Substitutions in an antibody Fv designed against a putative tail protein

The target was a putative tail protein from unclassified Caudoviricetes: MKSKTITLPQPMMIDGKEQAEITINEPNIAAMQGLEMSGIIRGDITQLMILIPKITEISSADLNKISFANMAALSLGVTGFLG

The starting Fv, with heavy (H:) and light (L:) chains each numbered sequentially, was: VH: QVQLQESGPGLVKPSETLSLTCTVSGGSISIATYFWGWIRQPPGKGLEWIGSIYYNGLTFYNPSLKSRVTISVDTSKNQFSLKMNSMTAADTAVYYCAREQPDDINGKIHFGPGYADYWGQGTLVTVSS VL: QSALTQPPSVSGAPGQRVAISCTGSSANIGPDSGVHWYQQLPRTAPKLLIYGNDERPSGVPDRFSGSQSGTSASLVITGLQPEDEADYFCQSNVKSIYSAVFGTGTKVTVL

This is the structural model for those sequences.
Amino acid sequence: MKSKTITLPQPMMIDGKEQAEITINEPNIAAMQGLEMSGIIRGDITQLMILIPKITEISSADLNKISFANMAALSLGVTGFLG
Amino acid sequence: QVQLQESGPGLVKPSETLSLTCTVSGGSISIATYFWGWIRQPPGKGLEWIGSIYYNGLTFYNPSLKSRVTISVDTSKNQFSLKMNSMTAADTAVYYCAREQPDDINGKIHFGPGYADYWGQGTLVTVSS
Amino acid sequence: QSALTQPPSVSGAPGQRVAISCTGSSANIGPDSGVHWYQQLPRTAPKLLIYGNDERPSGVPDRFSGSQSGTSASLVITGLQPEDEADYFCQSNVKSIYSAVFGTGTKVTVL
Repeated sequence: MKSKTITLPQPMMIDGKEQAEITINEPNIAAMQGLEMSGIIRGDITQLMILIPKITEISSADLNKISFANMAALSLGVTGFLG
Repeated sequence: QVQLQESGPGLVKPSETLSLTCTVSGGSISIATYFWGWIRQPPGKGLEWIGSIYYNGLTFYNPSLKSRVTISVDTSKNQFSLKMNSMTAADTAVYYCAREQPDDINGKIHFGPGYADYWGQGTLVTVSS
Repeated sequence: QSALTQPPSVSGAPGQRVAISCTGSSANIGPDSGVHWYQQLPRTAPKLLIYGNDERPSGVPDRFSGSQSGTSASLVITGLQPEDEADYFCQSNVKSIYSAVFGTGTKVTVL
């Protein structure tokens, strides 16, 4: 299983610990189920909110509180596996 | 393949605002993969990064220029633009637009503009009265 | 902000090896900062030559190679060709402020 680390512009809380970097695992077919690669590459927030909790340590609850800058960083990190 | 083309006036009067546009063809600007940058080169001199923009509008600026630079994106036209206020003779340069990739070093992707993998042809902007 | 330091010029005969240094500081060249190299042929736009210290984009000949150690980087051209006569610029980034920093530039002359 391949993974990459992406830096965050703003540290965020994950499971009660402050993180400045996020490990993103390569999506498999199960993680992409019901999603469109074109939507993920375009940064579709609805689809990213579904995908990111499946391939990172970020819960859906923590993801709902994310800043725009940090979501941009996660989007960039995910596209590194899809291109 | 991606191609970038700068457009705008070649002559700007002192104290006026430079406005340049970069048109992207052969690829979409509205994707989360790349940053879009402006770099300039005074005649016979080196390269200076001006700033970059992500497709969602997030911007990054050279601190020495930030007070007078605005970069914007128009995804519907597949374009991004540079405005630079208060032009002086020192701003005479060839202005390039570029597509940028983030740095990816030792398994870590560093969010932000990293390096320019495609460049426009450049457009000379002369500041003269 | 300080540019990365490069020699103003280097020269070599066809077939020879030349090396171009790129010297920075711990703020802009280090284990987390990749060094990139651009070739600028006369009267043309720069072109990416090396990225991430030592990676070659498709279409760049393997006689171009890059390396990084400490706060310095190097571009090496082996088998020097007349078409390699150009200006060469290194670049790194100051990660804390998201700012690109270019080198001062090196003119390569083929004798």

All structures and outcomes here were predicted by computation, and none was measured in an experiment.

The first mutant carried H:I109->W in CDR-H3. The isoleucine lay against target strand residues K4 and I6 and made backbone hydrogen bonds with T5 and T7. With this substitution, interaction with the target was predicted to be strongly disfavoured. Tryptophan kept those contacts and also reached target G77, G80 and F81, but H:G107 lost its backbone bond to T5. The large ring may have disturbed the loop's pairing with the strand. The starting design remained the baseline.

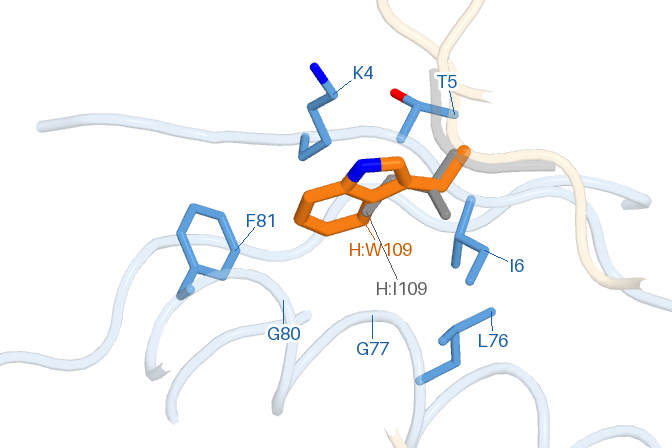
H:I109->W beside target K4, T5, I6, G77, G80 and F81, with the old side chain gray, the new one orange and the target's residues blue. Dashes in these pictures mark polar contacts in a single prediction; the text counts only contacts that most of the models share.

The next mutant combined H:G107->K, H:I109->R and H:G112->S in CDR-H3. H:G107 and H:I109 paired with the target strand, while H:G112 grazed target L76. With these made, binding was expected to be far poorer. The complex could not be modelled reliably, leaving the new contacts unknown. A charge beside nonpolar target I6 was one possible cause, but the three effects could not be separated.

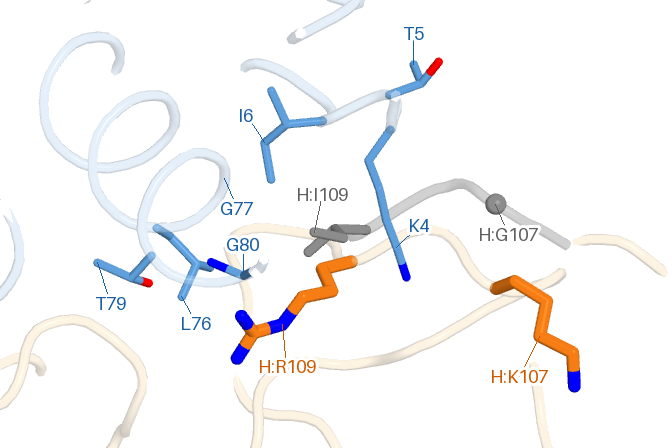
H:I109->R and H:G107->K, laid onto the earlier design's pose, near target K4, T5, I6 and L76.

H:T33->R, H:L58->F and H:G107->N changed one residue in each heavy-chain CDR. H:T33 in CDR-H1 lightly touched target I41, L76 and T79, H:L58 in CDR-H2 brushed A72, and H:G107 bonded to the T5 backbone. The predicted outcome for binding was an improvement, and this mutant became the baseline.

H:R33 rested on target T79 and hydrogen-bonded to it, H:F58 packed against A69, and H:N107 met K4 while keeping the T5 bond. H:I109 gained target G77 but lost its T7 bond, and H:K108 stopped packing against T5 and T7. Longer side chains probably firmed up marginal contacts, although none could be credited alone.

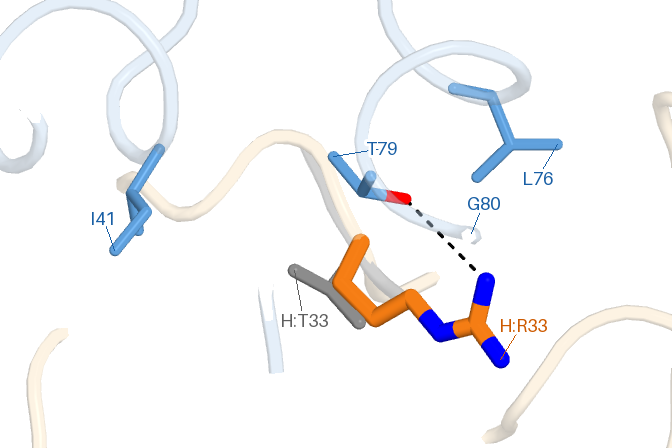
H:T33->R with target I41, L76, T79 and G80.

H:N107->D replaced the asparagine that lay against target K4 and bonded to the T5 backbone. Predicted binding strength seemed level with the baseline, which was retained. Aspartate kept both contacts and added a salt bridge to K4. The ion pair may have repaid little more than the cost of stripping water from its charges.

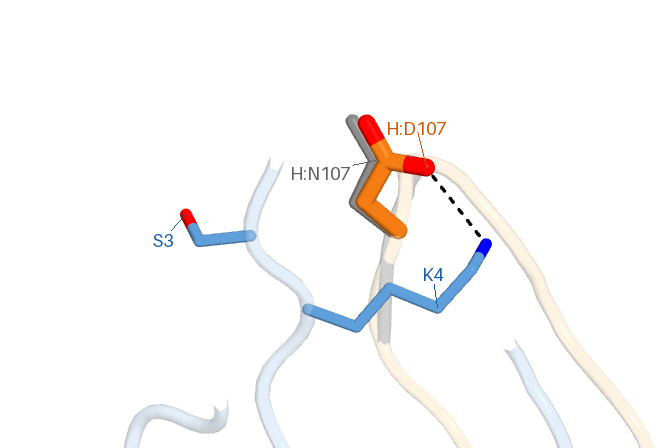
H:N107->D beside target S3 and K4.

In CDR-L3, L:Y98->M replaced a tyrosine that only skimmed target P9. Interaction with the target was predicted to be essentially unaffected, and the substitution was not kept. Methionine packed against P9, and H:I109 recovered its backbone bond with target T7, but neither gain showed in the outcome.

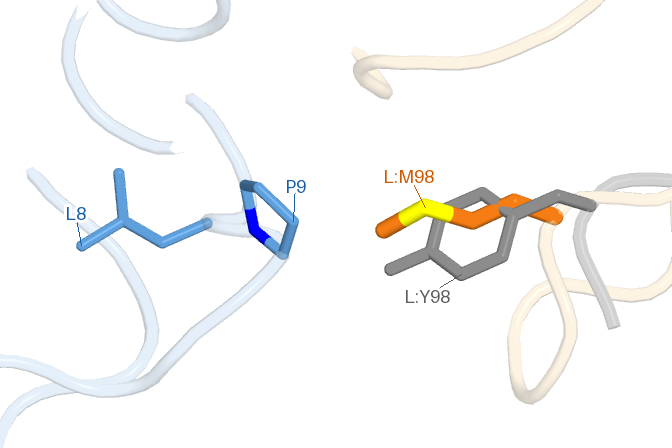
L:Y98->M beside target L8 and P9.

Another mutant joined H:S30->Y and H:I31->N in CDR-H1 with H:N107->D. H:S30 grazed target R42, H:I31 sat on I41, and H:N107 contacted K4 and T5. With all three made, modelled binding was poorer. H:Y30 packed against R42 and H:D107 again formed a salt bridge with K4, but H:N31 made only faint contact with I41 and R42. Since the aspartate alone had been neutral, the CDR-H1 pair was the likelier cause, perhaps through lost hydrophobic packing on I41.

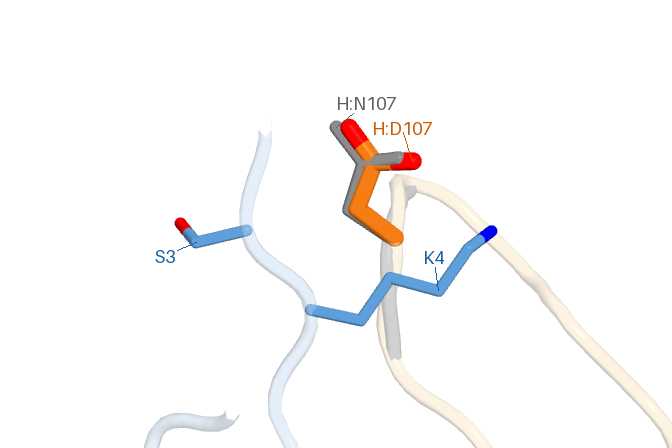
H:N107->D, one of this mutant's three substitutions, with target S3 and K4.

H:S30->K and H:I31->W were then combined with H:Y54->I in CDR-H2. In the baseline, H:S30 brushed target R42, H:I31 packed against I41, and H:Y54 lay on helix residues A72 and L76. The computed outcome for binding was a decline. All three new side chains barely reached the target, and H:R33 lost its packing on target T79. H:N107 and H:K108 gained strand contacts, while H:I109 lost target G77. Positions H:31 and H:54 may have needed a particular shape as well as hydrophobicity.

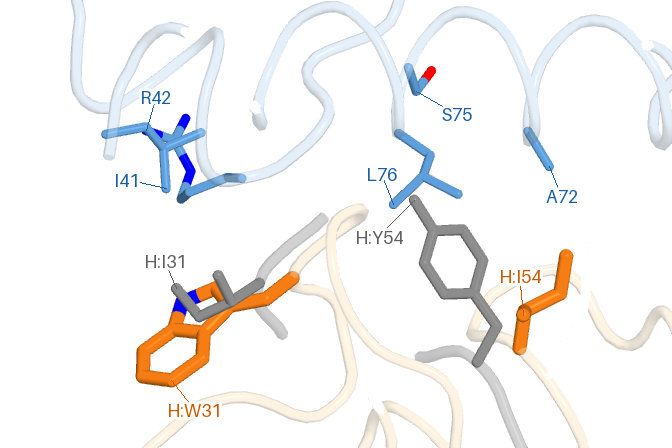
H:Y54->I and H:I31->W with target I41, R42, A72, S75 and L76.

H:A32->L enlarged a CDR-H1 residue that touched target S75 and shared a backbone hydrogen bond with I41. Modelled binding strength appeared about equal to the baseline's, so alanine stayed. Leucine preserved both contacts and extended to target G43, L48 and T79. There was apparently room for it, but the contacts did not explain why filling that room brought no benefit.

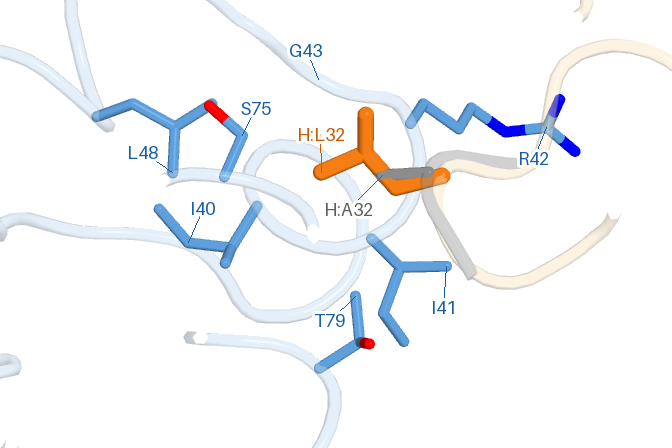
H:A32->L among target I41, G43, L48, S75 and T79.

H:H110->F replaced a CDR-H3 histidine that had only glancing contact with target L76. In this mutant, interaction with the target was predicted to be favoured, and it became the baseline. Phenylalanine touched L76 just as lightly. H:N107 gained a hydrogen bond to target K4, and H:K108 lost its salt bridge with E21. These shifts offered no clear explanation, though an effect on loop conformation was possible.

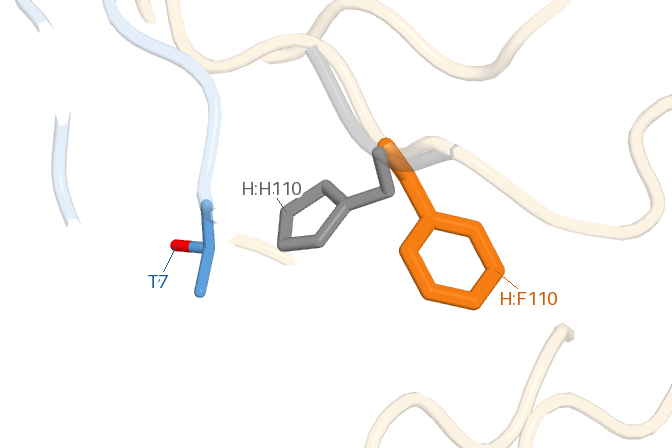
H:H110->F near target T7.

Next along the loop, H:F111->W changed a ring that sat among target P9, A72, A73 and L76. Once this substitution was made, binding was expected to be better, and it joined the baseline. Tryptophan contacted the same four residues, so its broader ring probably covered this nonpolar patch more fully. The gain came despite the loss of hydrogen bonds from H:Y54 and H:Y55 to the target backbone at L76 and G43, respectively.

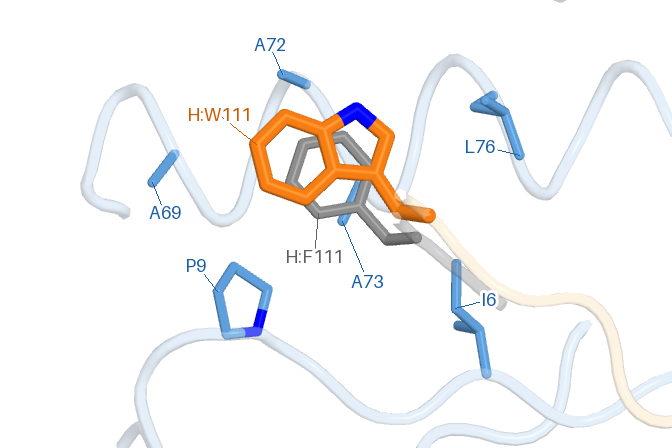
H:F111->W with target I6, P9, A69, A72, A73 and L76.

H:F35->G, H:Y54->W and H:P102->H were tried together. H:F35 in CDR-H1 and H:P102 in CDR-H3 both pressed on target L76, while H:Y54 lay against A72 and bonded to its backbone. The predicted result was a large decline in binding. H:G35 had no stable contact, H:W54 moved to L76, and H:H102 stayed on L76. H:R33 also lost both its hydrogen bonds to target T79. Removing one ring while enlarging two other side chains probably spoiled the fit along the helix.

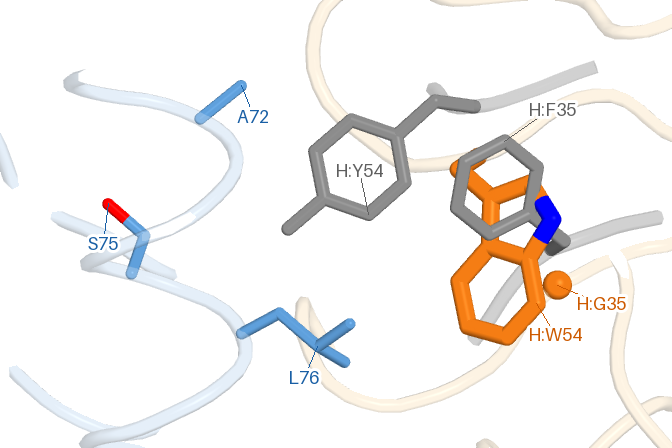
H:Y54->W and H:F35->G with target A72, S75 and L76.

The following mutant carried H:R33->L, H:I109->V and the reversion H:W111->F. The arginine bonded to target T79, the isoleucine packed against I6, L76 and G77, and the tryptophan covered the patch beside P9. Computed binding strength seemed far lower than for the baseline. H:L33 touched target I41, T79 and G83 without hydrogen bonds, H:V109 gained K4 but lost G77, and H:F111 kept the patch and added I6. The reversion undid an earlier gain, and losing the arginine's bonds may have added to the cost.

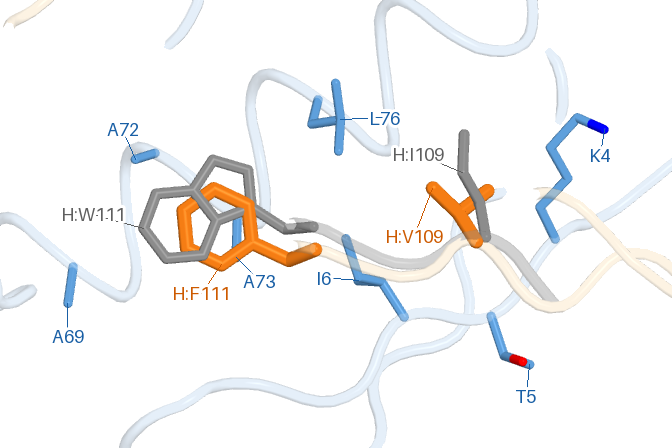
H:W111->F and H:I109->V with target K4, T5, I6, A72, A73 and L76.

H:Y54->W was also made alone, replacing the tyrosine that rested on target A72 and bonded to its backbone. Interaction was predicted to be strongly disfavoured. Tryptophan packed against A72 and A73 without that bond, H:A32 lost its backbone bond to target I41, and H:R33 lost both bonds to T79. The wider ring probably shifted CDR-H1 on the target. Taken with the earlier isoleucine mutant, this suggested a site suited to tyrosine's shape and hydroxyl.

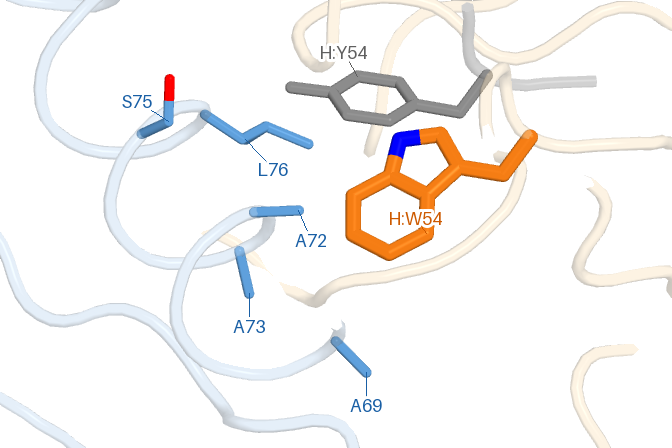
H:Y54->W with target A69, A72, A73, S75 and L76.

H:R33->F, H:D104->V and H:W111->K altered three separate contacts. H:R33 bonded to target T79, H:D104 in CDR-H3 formed a salt bridge with K4, and H:W111 covered P9, A72, A73 and L76. With these made, binding was expected to be much poorer. The Fv adopted a different pose, with H:F33 on target P9, A69 and A72, H:K111 on T79, and H:V104 just reaching I45 and F68. The nonpolar patch may have taken the new phenylalanine in preference to a charged lysine, though no single cause was isolated.

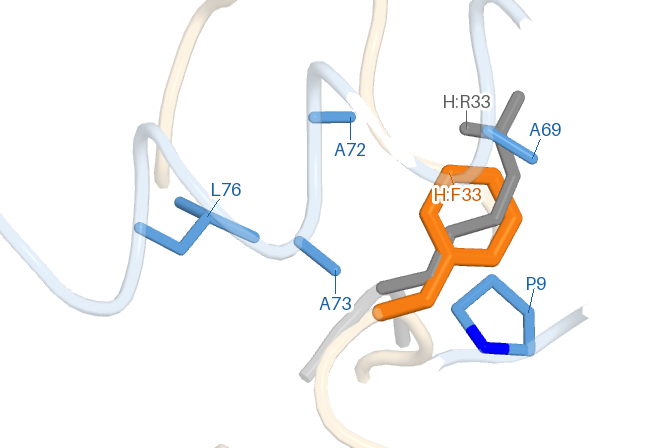
H:R33->F, with the old binder laid onto the new pose, near target P9, A69, A72, A73 and L76.

H:F35->V shortened the CDR-H1 side chain that lay against target L76. The modelled outcome for binding was a steep decline. Valine hardly reached L76, and the H:R33 side chain lost both hydrogen bonds to target T79, although its backbone gained one. As the glycine-containing mutant had also suggested, the ring probably both covered L76 and helped position CDR-H1.

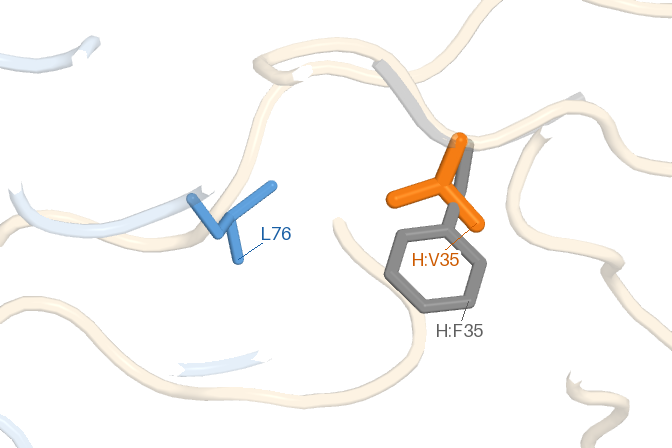
H:F35->V beside target L76.

The best design overall carried H:T33->R, H:L58->F, H:G107->N, H:H110->F and H:F111->W. It was predicted to bind far better than the starting Fv, with a confidently modelled interface.

Its sequence was: VH: QVQLQESGPGLVKPSETLSLTCTVSGGSISIARYFWGWIRQPPGKGLEWIGSIYYNGFTFYNPSLKSRVTISVDTSKNQFSLKMNSMTAADTAVYYCAREQPDDINNKIFWGPGYADYWGQGTLVTVSS VL: QSALTQPPSVSGAPGQRVAISCTGSSANIGPDSGVHWYQQLPRTAPKLLIYGNDERPSGVPDRFSGSQSGTSASLVITGLQPEDEADYFCQSNVKSIYSAVFGTGTKVTVL

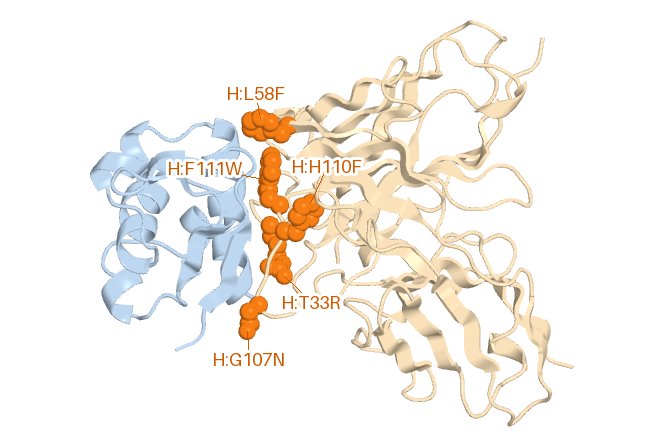
The whole final complex, with the target pale blue, the binder pale orange and the side chains that differ from the start as orange spheres.

The predictions favoured a heavy-chain interface centred on the target helix face from F68 to T79. They preferred tryptophan at H:111 over target P9, A72, A73 and L76, phenylalanine at H:35 on L76, and tyrosine at H:54 on A72, each supported by a single substitution. So was phenylalanine at H:110, despite its scant contact. Hydrogen-bonding H:R33 at target T79, aromatic H:F58 near A69 and hydrophobic H:I31 on I41 were supported only by combined substitutions.

Along the target strand, the favoured design paired the backbones of H:N107 and H:I109 with T5 and placed acidic H:D104 by K4, with aspartate serving about equally at H:107. The predictions argued against tryptophan at H:54 or H:109, small side chains at H:35 and, less certainly, positive charge at H:109 or H:111. Extra packing from H:32 or L:98 was tolerated but brought no predicted gain.